Researcher: The target is a Nudix hydrolase domain-containing protein from the Patescibacteria group, and the binder is a 63-residue minibinder.

Target sequence: MKSHFVCAIIWRISPETSEFEFLVVDYRSTNPKSGQVSELQTKFPGGMNRVPDEPVGVTLQREILEETYLACLPDSIEIWKREIGEHTKYGFLIGTQDCRGELRTEVLNDKGDELSPPRWVPAATLGRELFHGHQGVYLAACRELGIFD

Starting binder: NLTIKESLKKVGEIVKELKKMTSKELEENVDKIYEEAKKIFKNPDVLFLFYVIVQALIDRDKQ

Predicted starting complex, target first:
């Protein structure tokens, strides 16, 4: 059965520093069998399809809305893709000019998972704190934006 | 824990072994490679350098 995961690299030019910033969330999860709480993981917003036939763009918009409260236009740019078996991971680059709404300010809790409010971080230094599973899409986004040229 | 010089030497040694793998093998195993690297490289600048090198190896056969 095919499944997919999407993540959104939402970017802006910082009004304070004029540098690129990426929007991230911090996750802390609890293993339901062991009760062990994960270390804090800094990640791009994203998630899995909810049903087998969900279009990738629908997954993207839904996960952004749920995790950040932003409503983003559907014409995002696919910049990264990884296929492993019947599972596909996607990364999309989205400028804040294509998003509407106000960022979530409250912590979300869902079945022991905790999501901190979204925060802007400097793109050039994010790689040092970013969850290792998102390093590929992060570097693709930086390349697309010319951050390390 | 390793010094920066020792860490860079270790990065080179690991990268030499990773080059023996195909880009597809690397991509399929990258999460595990990174989990092990986090145990070895505590300096965040060194760890990030390692990520950059491995992503470049994964991409070497992609046009």
């Amino acid at each position: 059965m095919k499944s997919h995961f999407v993540c959104a690299i939402i970017w802006r030019i910082s009004p304070e520093t004029s540098e690129f910033e990426f929007l991230v969330v911090d996750y802390r999860s609890t293993n339901p069998k062991s009760g062990q709480v994960s270390e804090l993981q800094t990640k791009f917003p994203g998630g899995m399809n909810r049903v087998p036939d969900e279009p990738v763009g629908v997954t993207l918009q839904r996960e952004i809305l749920e995790e950040t409260y932003l409503a983003c236009l559907p014409d995002s740019i696919e910049i990264w893709k990884r296929e492993i078996g019947e599972h596909t991971k996607y990364g999309f680059l989205i400028g804040t000019q294509d998003c509407r709404g106000e960022l979530r300010t409250e912590v979300l809790n869902d079945k022991g998972d905790e999501l901190s409010p979204p925060r802007w971080v400097p793109a050039a230094t994010l790689g040092r704190e970013l969850f290792h599973g998102h390093q590929g899409v992060y570097l693709a986004a930086c390349r697309e934006l010319g951050i390390f040229d | 824990n390793l010094t920066i010089k020792e860490s860079l030497k270790k990065v080179g040694e690991i990268v030499k072994e990773l080059k023996k793998m195909t880009s597809k093998e690397l991509e399929e195993n990258v999460d595990k490679i990174y989990e092990e690297a986090k145990k070895i490289f505590k300096n965040p600048d060194v760890l990030f350098l390692f990520y950059v090198i491995v992503q470049a190896l994964i991409d070497r056969d992609k046009q």

Where does the binder sit?

Modeller: Its second and third helices lie against a helical patch of the target that includes Arg128, His132 and Leu139, beside a strand carrying Arg82. Every structure and outcome here comes from computation, not from measurement.

Researcher: Take each binder mutation against the baseline, the best design so far. What is the expected affinity change for Pro44 to Asp?

Modeller: A predicted decrease. Pro44 rests against the target's Arg128, and the mutant has no reliable docking position. Aspartate could pair with arginine, but proline's rigid ring may suit the start of helix 3 better.

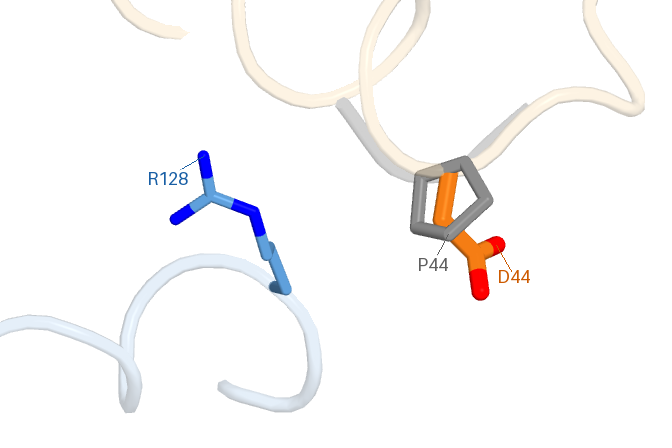
Pro44 to Asp, with the old side chain gray, the new one orange and target Arg128 blue. In every panel, a dashed line is a polar contact in that particular model; the text counts only contacts that most of the models share.

Researcher: Give me a call on Glu27 to Lys: keep, cut, or indifferent?

Modeller: Cut; predicted binding worsens. Glu27, on helix 2, lies against the target's Arg82. Lysine leaves the binder's placement uncertain, plausibly because it brings two positive charges together.

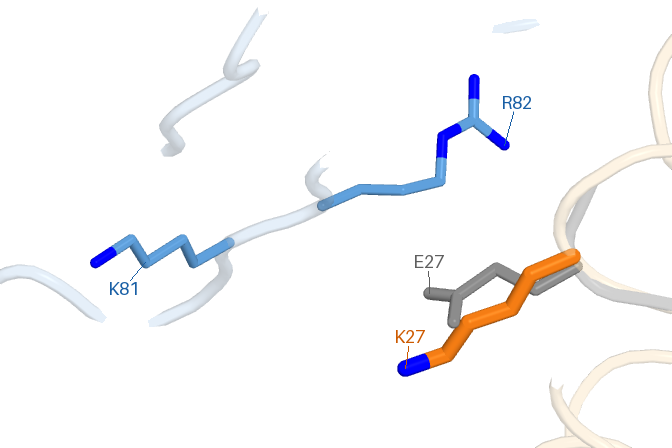
Glu27 to Lys, overlaid on the earlier pose, with target Lys81 and Arg82.

Researcher: Is Tyr51 to Asn a gain or a loss for binding?

Modeller: A loss, as modelled. Tyr51, on helix 3, meets the target's His132 and Gln135. The mutant lacks a dependable pose, and asparagine is probably too small to replace the ring.

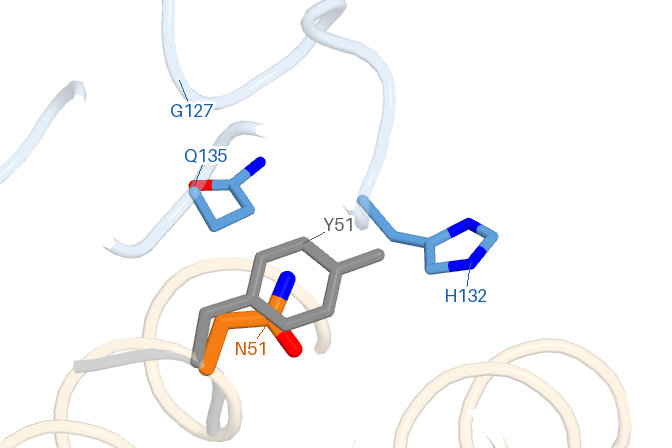
Tyr51 to Asn, with target Gly127, His132 and Gln135.

Researcher: Is Asp45 to Glu harmful or helpful?

Modeller: Harmful, the prediction suggests. Asp45, on helix 3, forms a salt bridge with the target's Arg128. Glutamate keeps the charge yet gives no convincing complex, so side-chain length seems to matter.

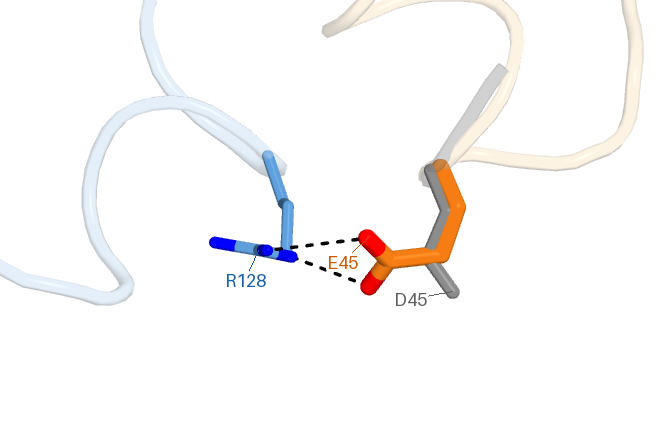
Asp45 to Glu, with target Arg128.

Researcher: How does Val30 to Leu alter recognition of the target?

Modeller: Predicted recognition worsens. Val30, on helix 2, only grazes the target's Arg82, and the mutant's docking is uncertain. So faint a contact doesn't explain the loss.

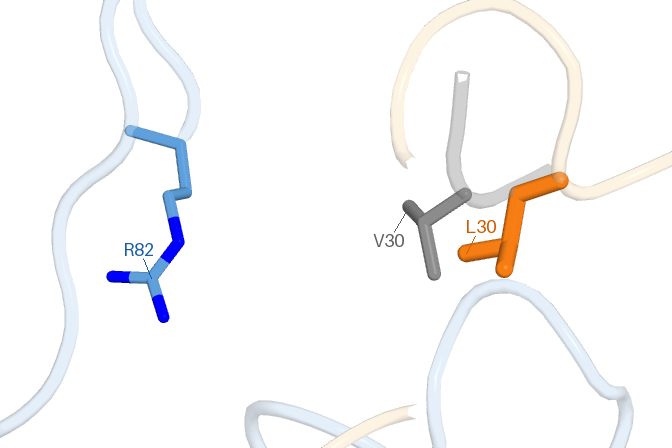
Val30 to Leu, with target Arg82.

Researcher: What affinity change is expected for Lys38 to Gln?

Modeller: A predicted increase, making this mutant the baseline. Lys38, on helix 2, forms a salt bridge with the target's Glu39 and leans on its His132. Glutamine gives up the bridge and hydrogen-bonds to His132, suggesting that a neutral amide is the better partner for that ring.

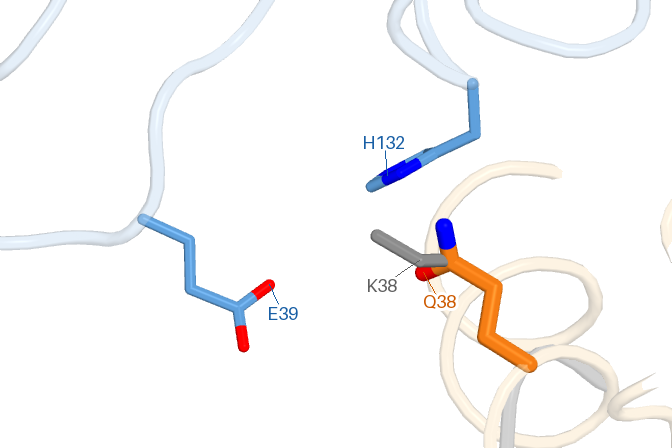
Lys38 to Gln, with target Glu39 and His132.

Researcher: Keep, cut, or indifferent on Ile4 to Val?

Modeller: Indifferent; computed binding is about flat, so the baseline retains isoleucine. Neither side chain at this helix 1 position makes lasting contact with the target.

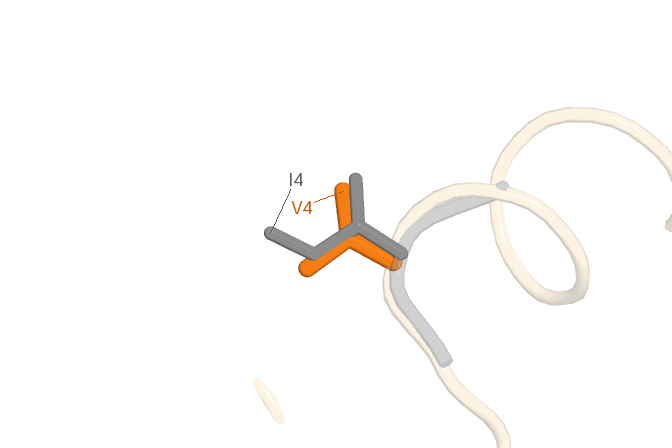
Ile4 to Val, with no target residue near enough to draw.

Researcher: Does Tyr34 to Trp come out as a gain or a loss?

Modeller: A large predicted loss. Tyr34, on helix 2, sits against the target's His132, whereas the mutant cannot be placed with confidence. Tryptophan is also aromatic, but its double ring may be too bulky here.

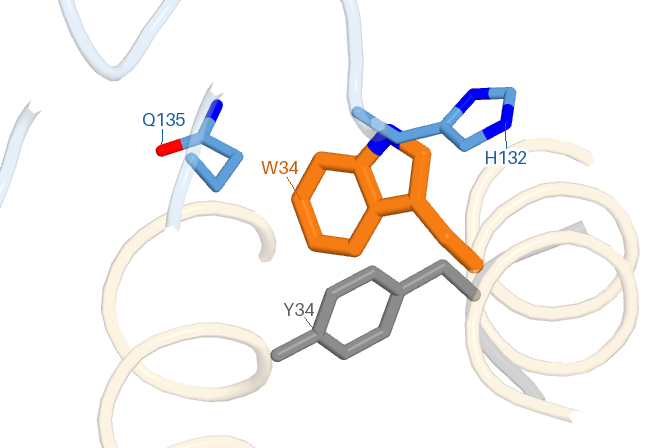
Tyr34 to Trp, with target His132 and Gln135.

Researcher: Does Asp31 to Asn help or harm?

Modeller: It harms predicted binding greatly. Asp31, on helix 2, pairs with the target's Arg82 in the starting design, but in the baseline only brushes target Lys89, His132 and Gly133. Asparagine yields no trustworthy pose. Those light contacts explain little, though the lost negative charge may matter near basic residues.

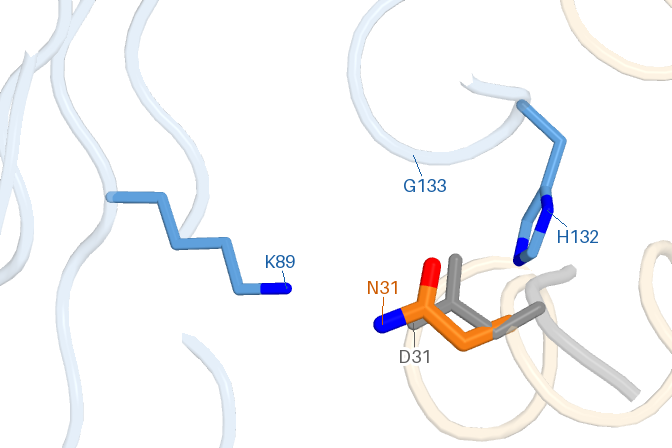
Asp31 to Asn, with target Lys89, His132 and Gly133.

Researcher: What does Phe48 to Asp do to recognition?

Modeller: Modelled recognition worsens sharply. Phe48, on helix 3, nestles among the target's Gly127, Arg128, Tyr138 and Leu139. The mutant has no clear binding position, probably because a small charged group loses that packing and is costly to bury.

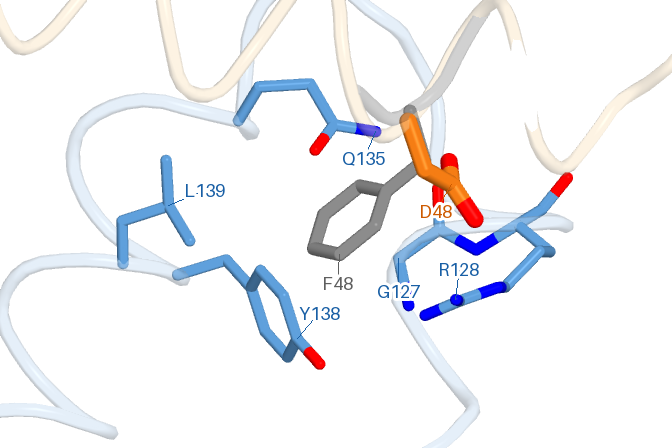
Phe48 to Asp, overlaid on the earlier pose, with target Gly127, Arg128, Gln135, Tyr138 and Leu139.

Researcher: How is affinity expected to change with Val52 to Arg?

Modeller: A large decrease is predicted. Val52, on helix 3, makes a hydrophobic contact with the target's Leu139. Arginine leaves the docking unresolved, presumably being too long and too charged for that spot.

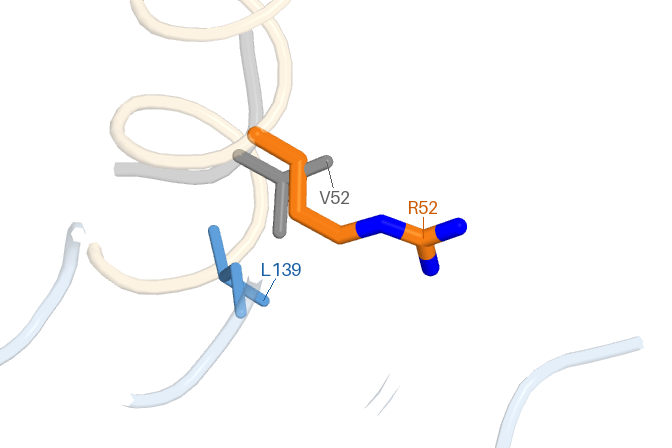
Val52 to Arg, with target Leu139.

Researcher: Your call on Asp45 to Gln: keep, cut, or indifferent?

Modeller: Cut; predicted binding is far worse. Neutral glutamine cannot reproduce the salt bridge to the target's Arg128, and no reliable complex emerges. Together with the glutamate mutant, this suggests that both charge and reach count.

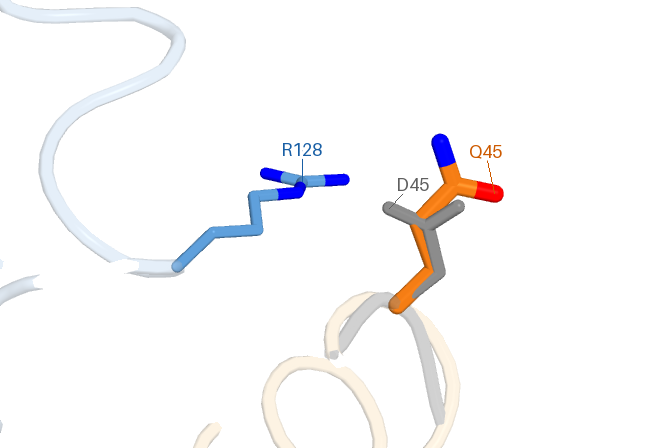
Asp45 to Gln, overlaid on the earlier pose, with target Arg128.

Researcher: In your view, is Phe48 to Tyr a gain or a loss?

Modeller: A large loss, by the prediction. Phenylalanine's fit against target Gly127, Arg128, Tyr138 and Leu139 gives way to an uncertain pose. Tyrosine adds only a hydroxyl, so this pocket seems intolerant of extra length or polarity.

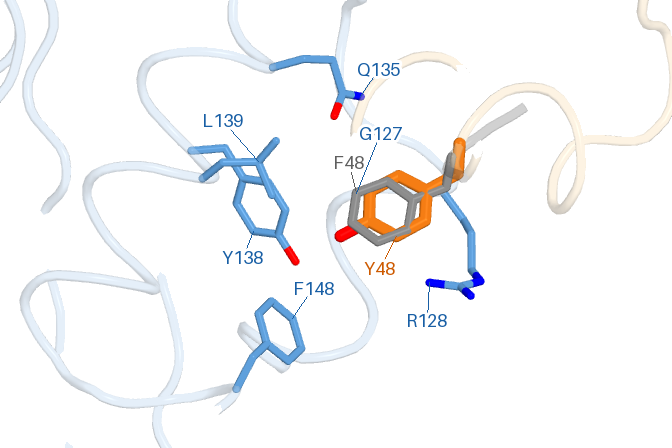
Phe48 to Tyr, with target Gly127, Arg128, Gln135, Tyr138, Leu139 and Phe148.

Researcher: Is Gln55 to Glu harmful or helpful?

Modeller: Very helpful, as computed, and it joins Gln38 in the baseline. Gln55, on helix 3, lies against the target's Gly136 and Leu139. Glutamate preserves those contacts and adds a salt bridge to target Arg82, which binder Ile58 now also touches. The gain plausibly comes from adding a complementary charge with almost no change in shape.

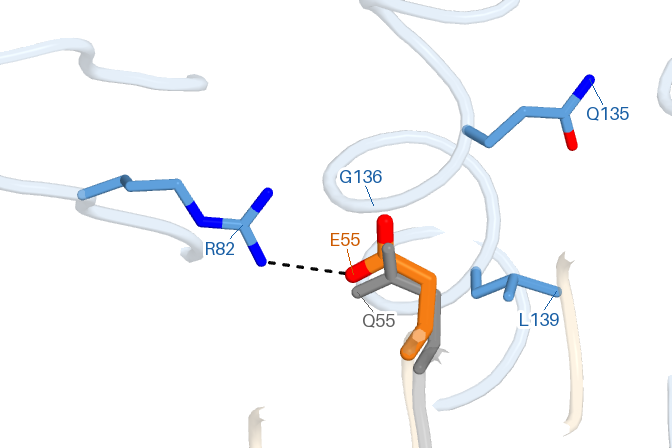
Gln55 to Glu, with target Arg82, Gln135, Gly136 and Leu139.

Researcher: How does Asn29 to Glu affect recognition?

Modeller: Predicted recognition is essentially unchanged, and the baseline stands. Although this position is on helix 2, neither residue engages the target consistently.

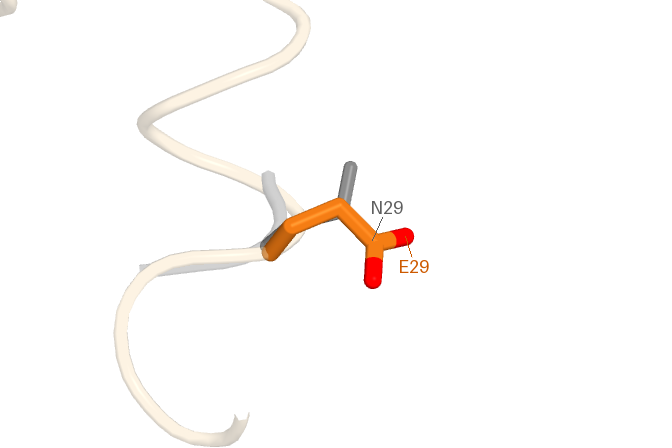
Asn29 to Glu, with no target residue near enough to draw.

Researcher: What is the expected affinity change for Lys16 to Glu?

Modeller: None to speak of in the prediction, so lysine stays. This helix 1 position has no stable target contact with either charge, and simply making the binder more acidic appears insufficient.

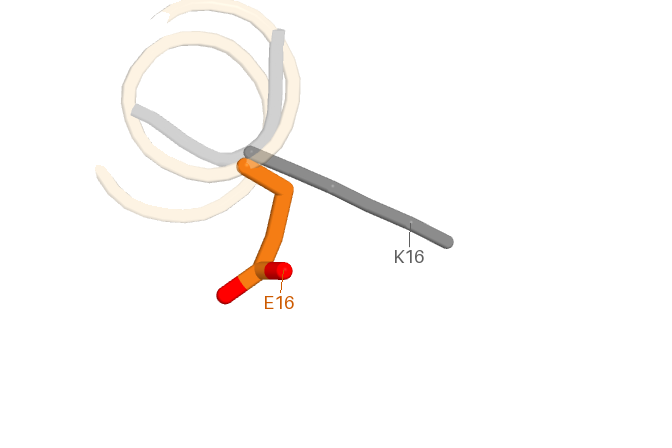
Lys16 to Glu, with no target residue close enough to show.

Researcher: Keep, cut, or indifferent on Asp45 to Ala?

Modeller: Cut; modelled binding worsens greatly. The salt bridge with the target's Arg128 dwindles to a glancing touch. Binder Phe48 gains a contact with target Gln135, but that apparently cannot compensate.

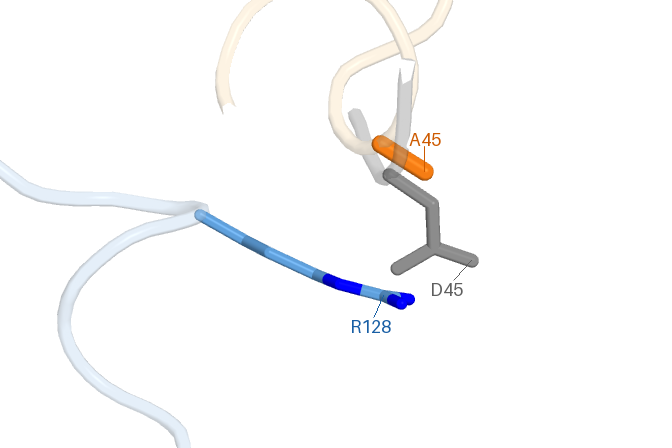
Asp45 to Ala, with target Arg128.

Researcher: Which design is best overall?

Modeller: The one combining Lys38 to Gln and Gln55 to Glu. It is predicted to bind far better than the start, with a confidently modelled interface.

Final binder: NLTIKESLKKVGEIVKELKKMTSKELEENVDKIYEEAQKIFKNPDVLFLFYVIVEALIDRDKQ

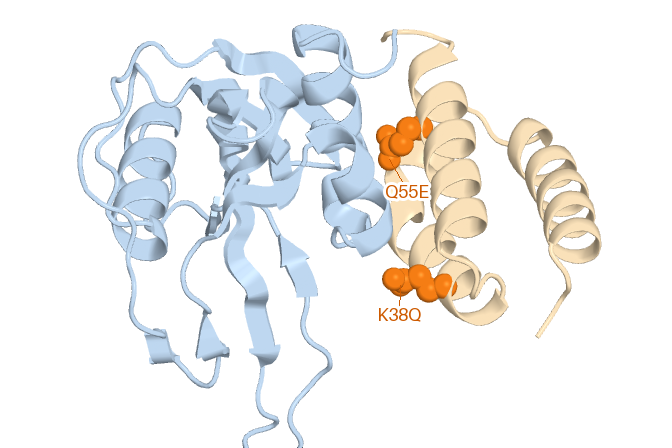
The final complex, with the target pale blue, the binder pale orange and the changed side chains, Gln38 and Glu55, as orange spheres.

Researcher: What does this target want from a binder?

Modeller: The predictions favor a hydrophobic centre flanked by well-placed acids. At the centre, binder Phe48 and Val52 meet the target's Leu139. Binder Tyr34 and Tyr51 lie against target His132, to which the neutral amide of Gln38 hydrogen-bonds.

On one flank, the target's Arg128 is best served by Pro44 and the short acid Asp45, which outperforms glutamate, glutamine and alanine. On the other, binder Glu27 and Glu55 form salt bridges with target Arg82 in the final model, and binder Asp31 forms one with target Lys89. Binder Ile58 against Arg82 and a hydrogen bond from binder Lys24 to the backbone of target Glu83 complete that edge, though no mutant tests either.

The predictions argue against neutralising or reversing the interface acids, putting polar groups at binder positions 48 or 52, shrinking Tyr51, or enlarging Val30 or Tyr34. Even conservative swaps can be costly at this interface, while the mutations tried away from it make little predicted difference.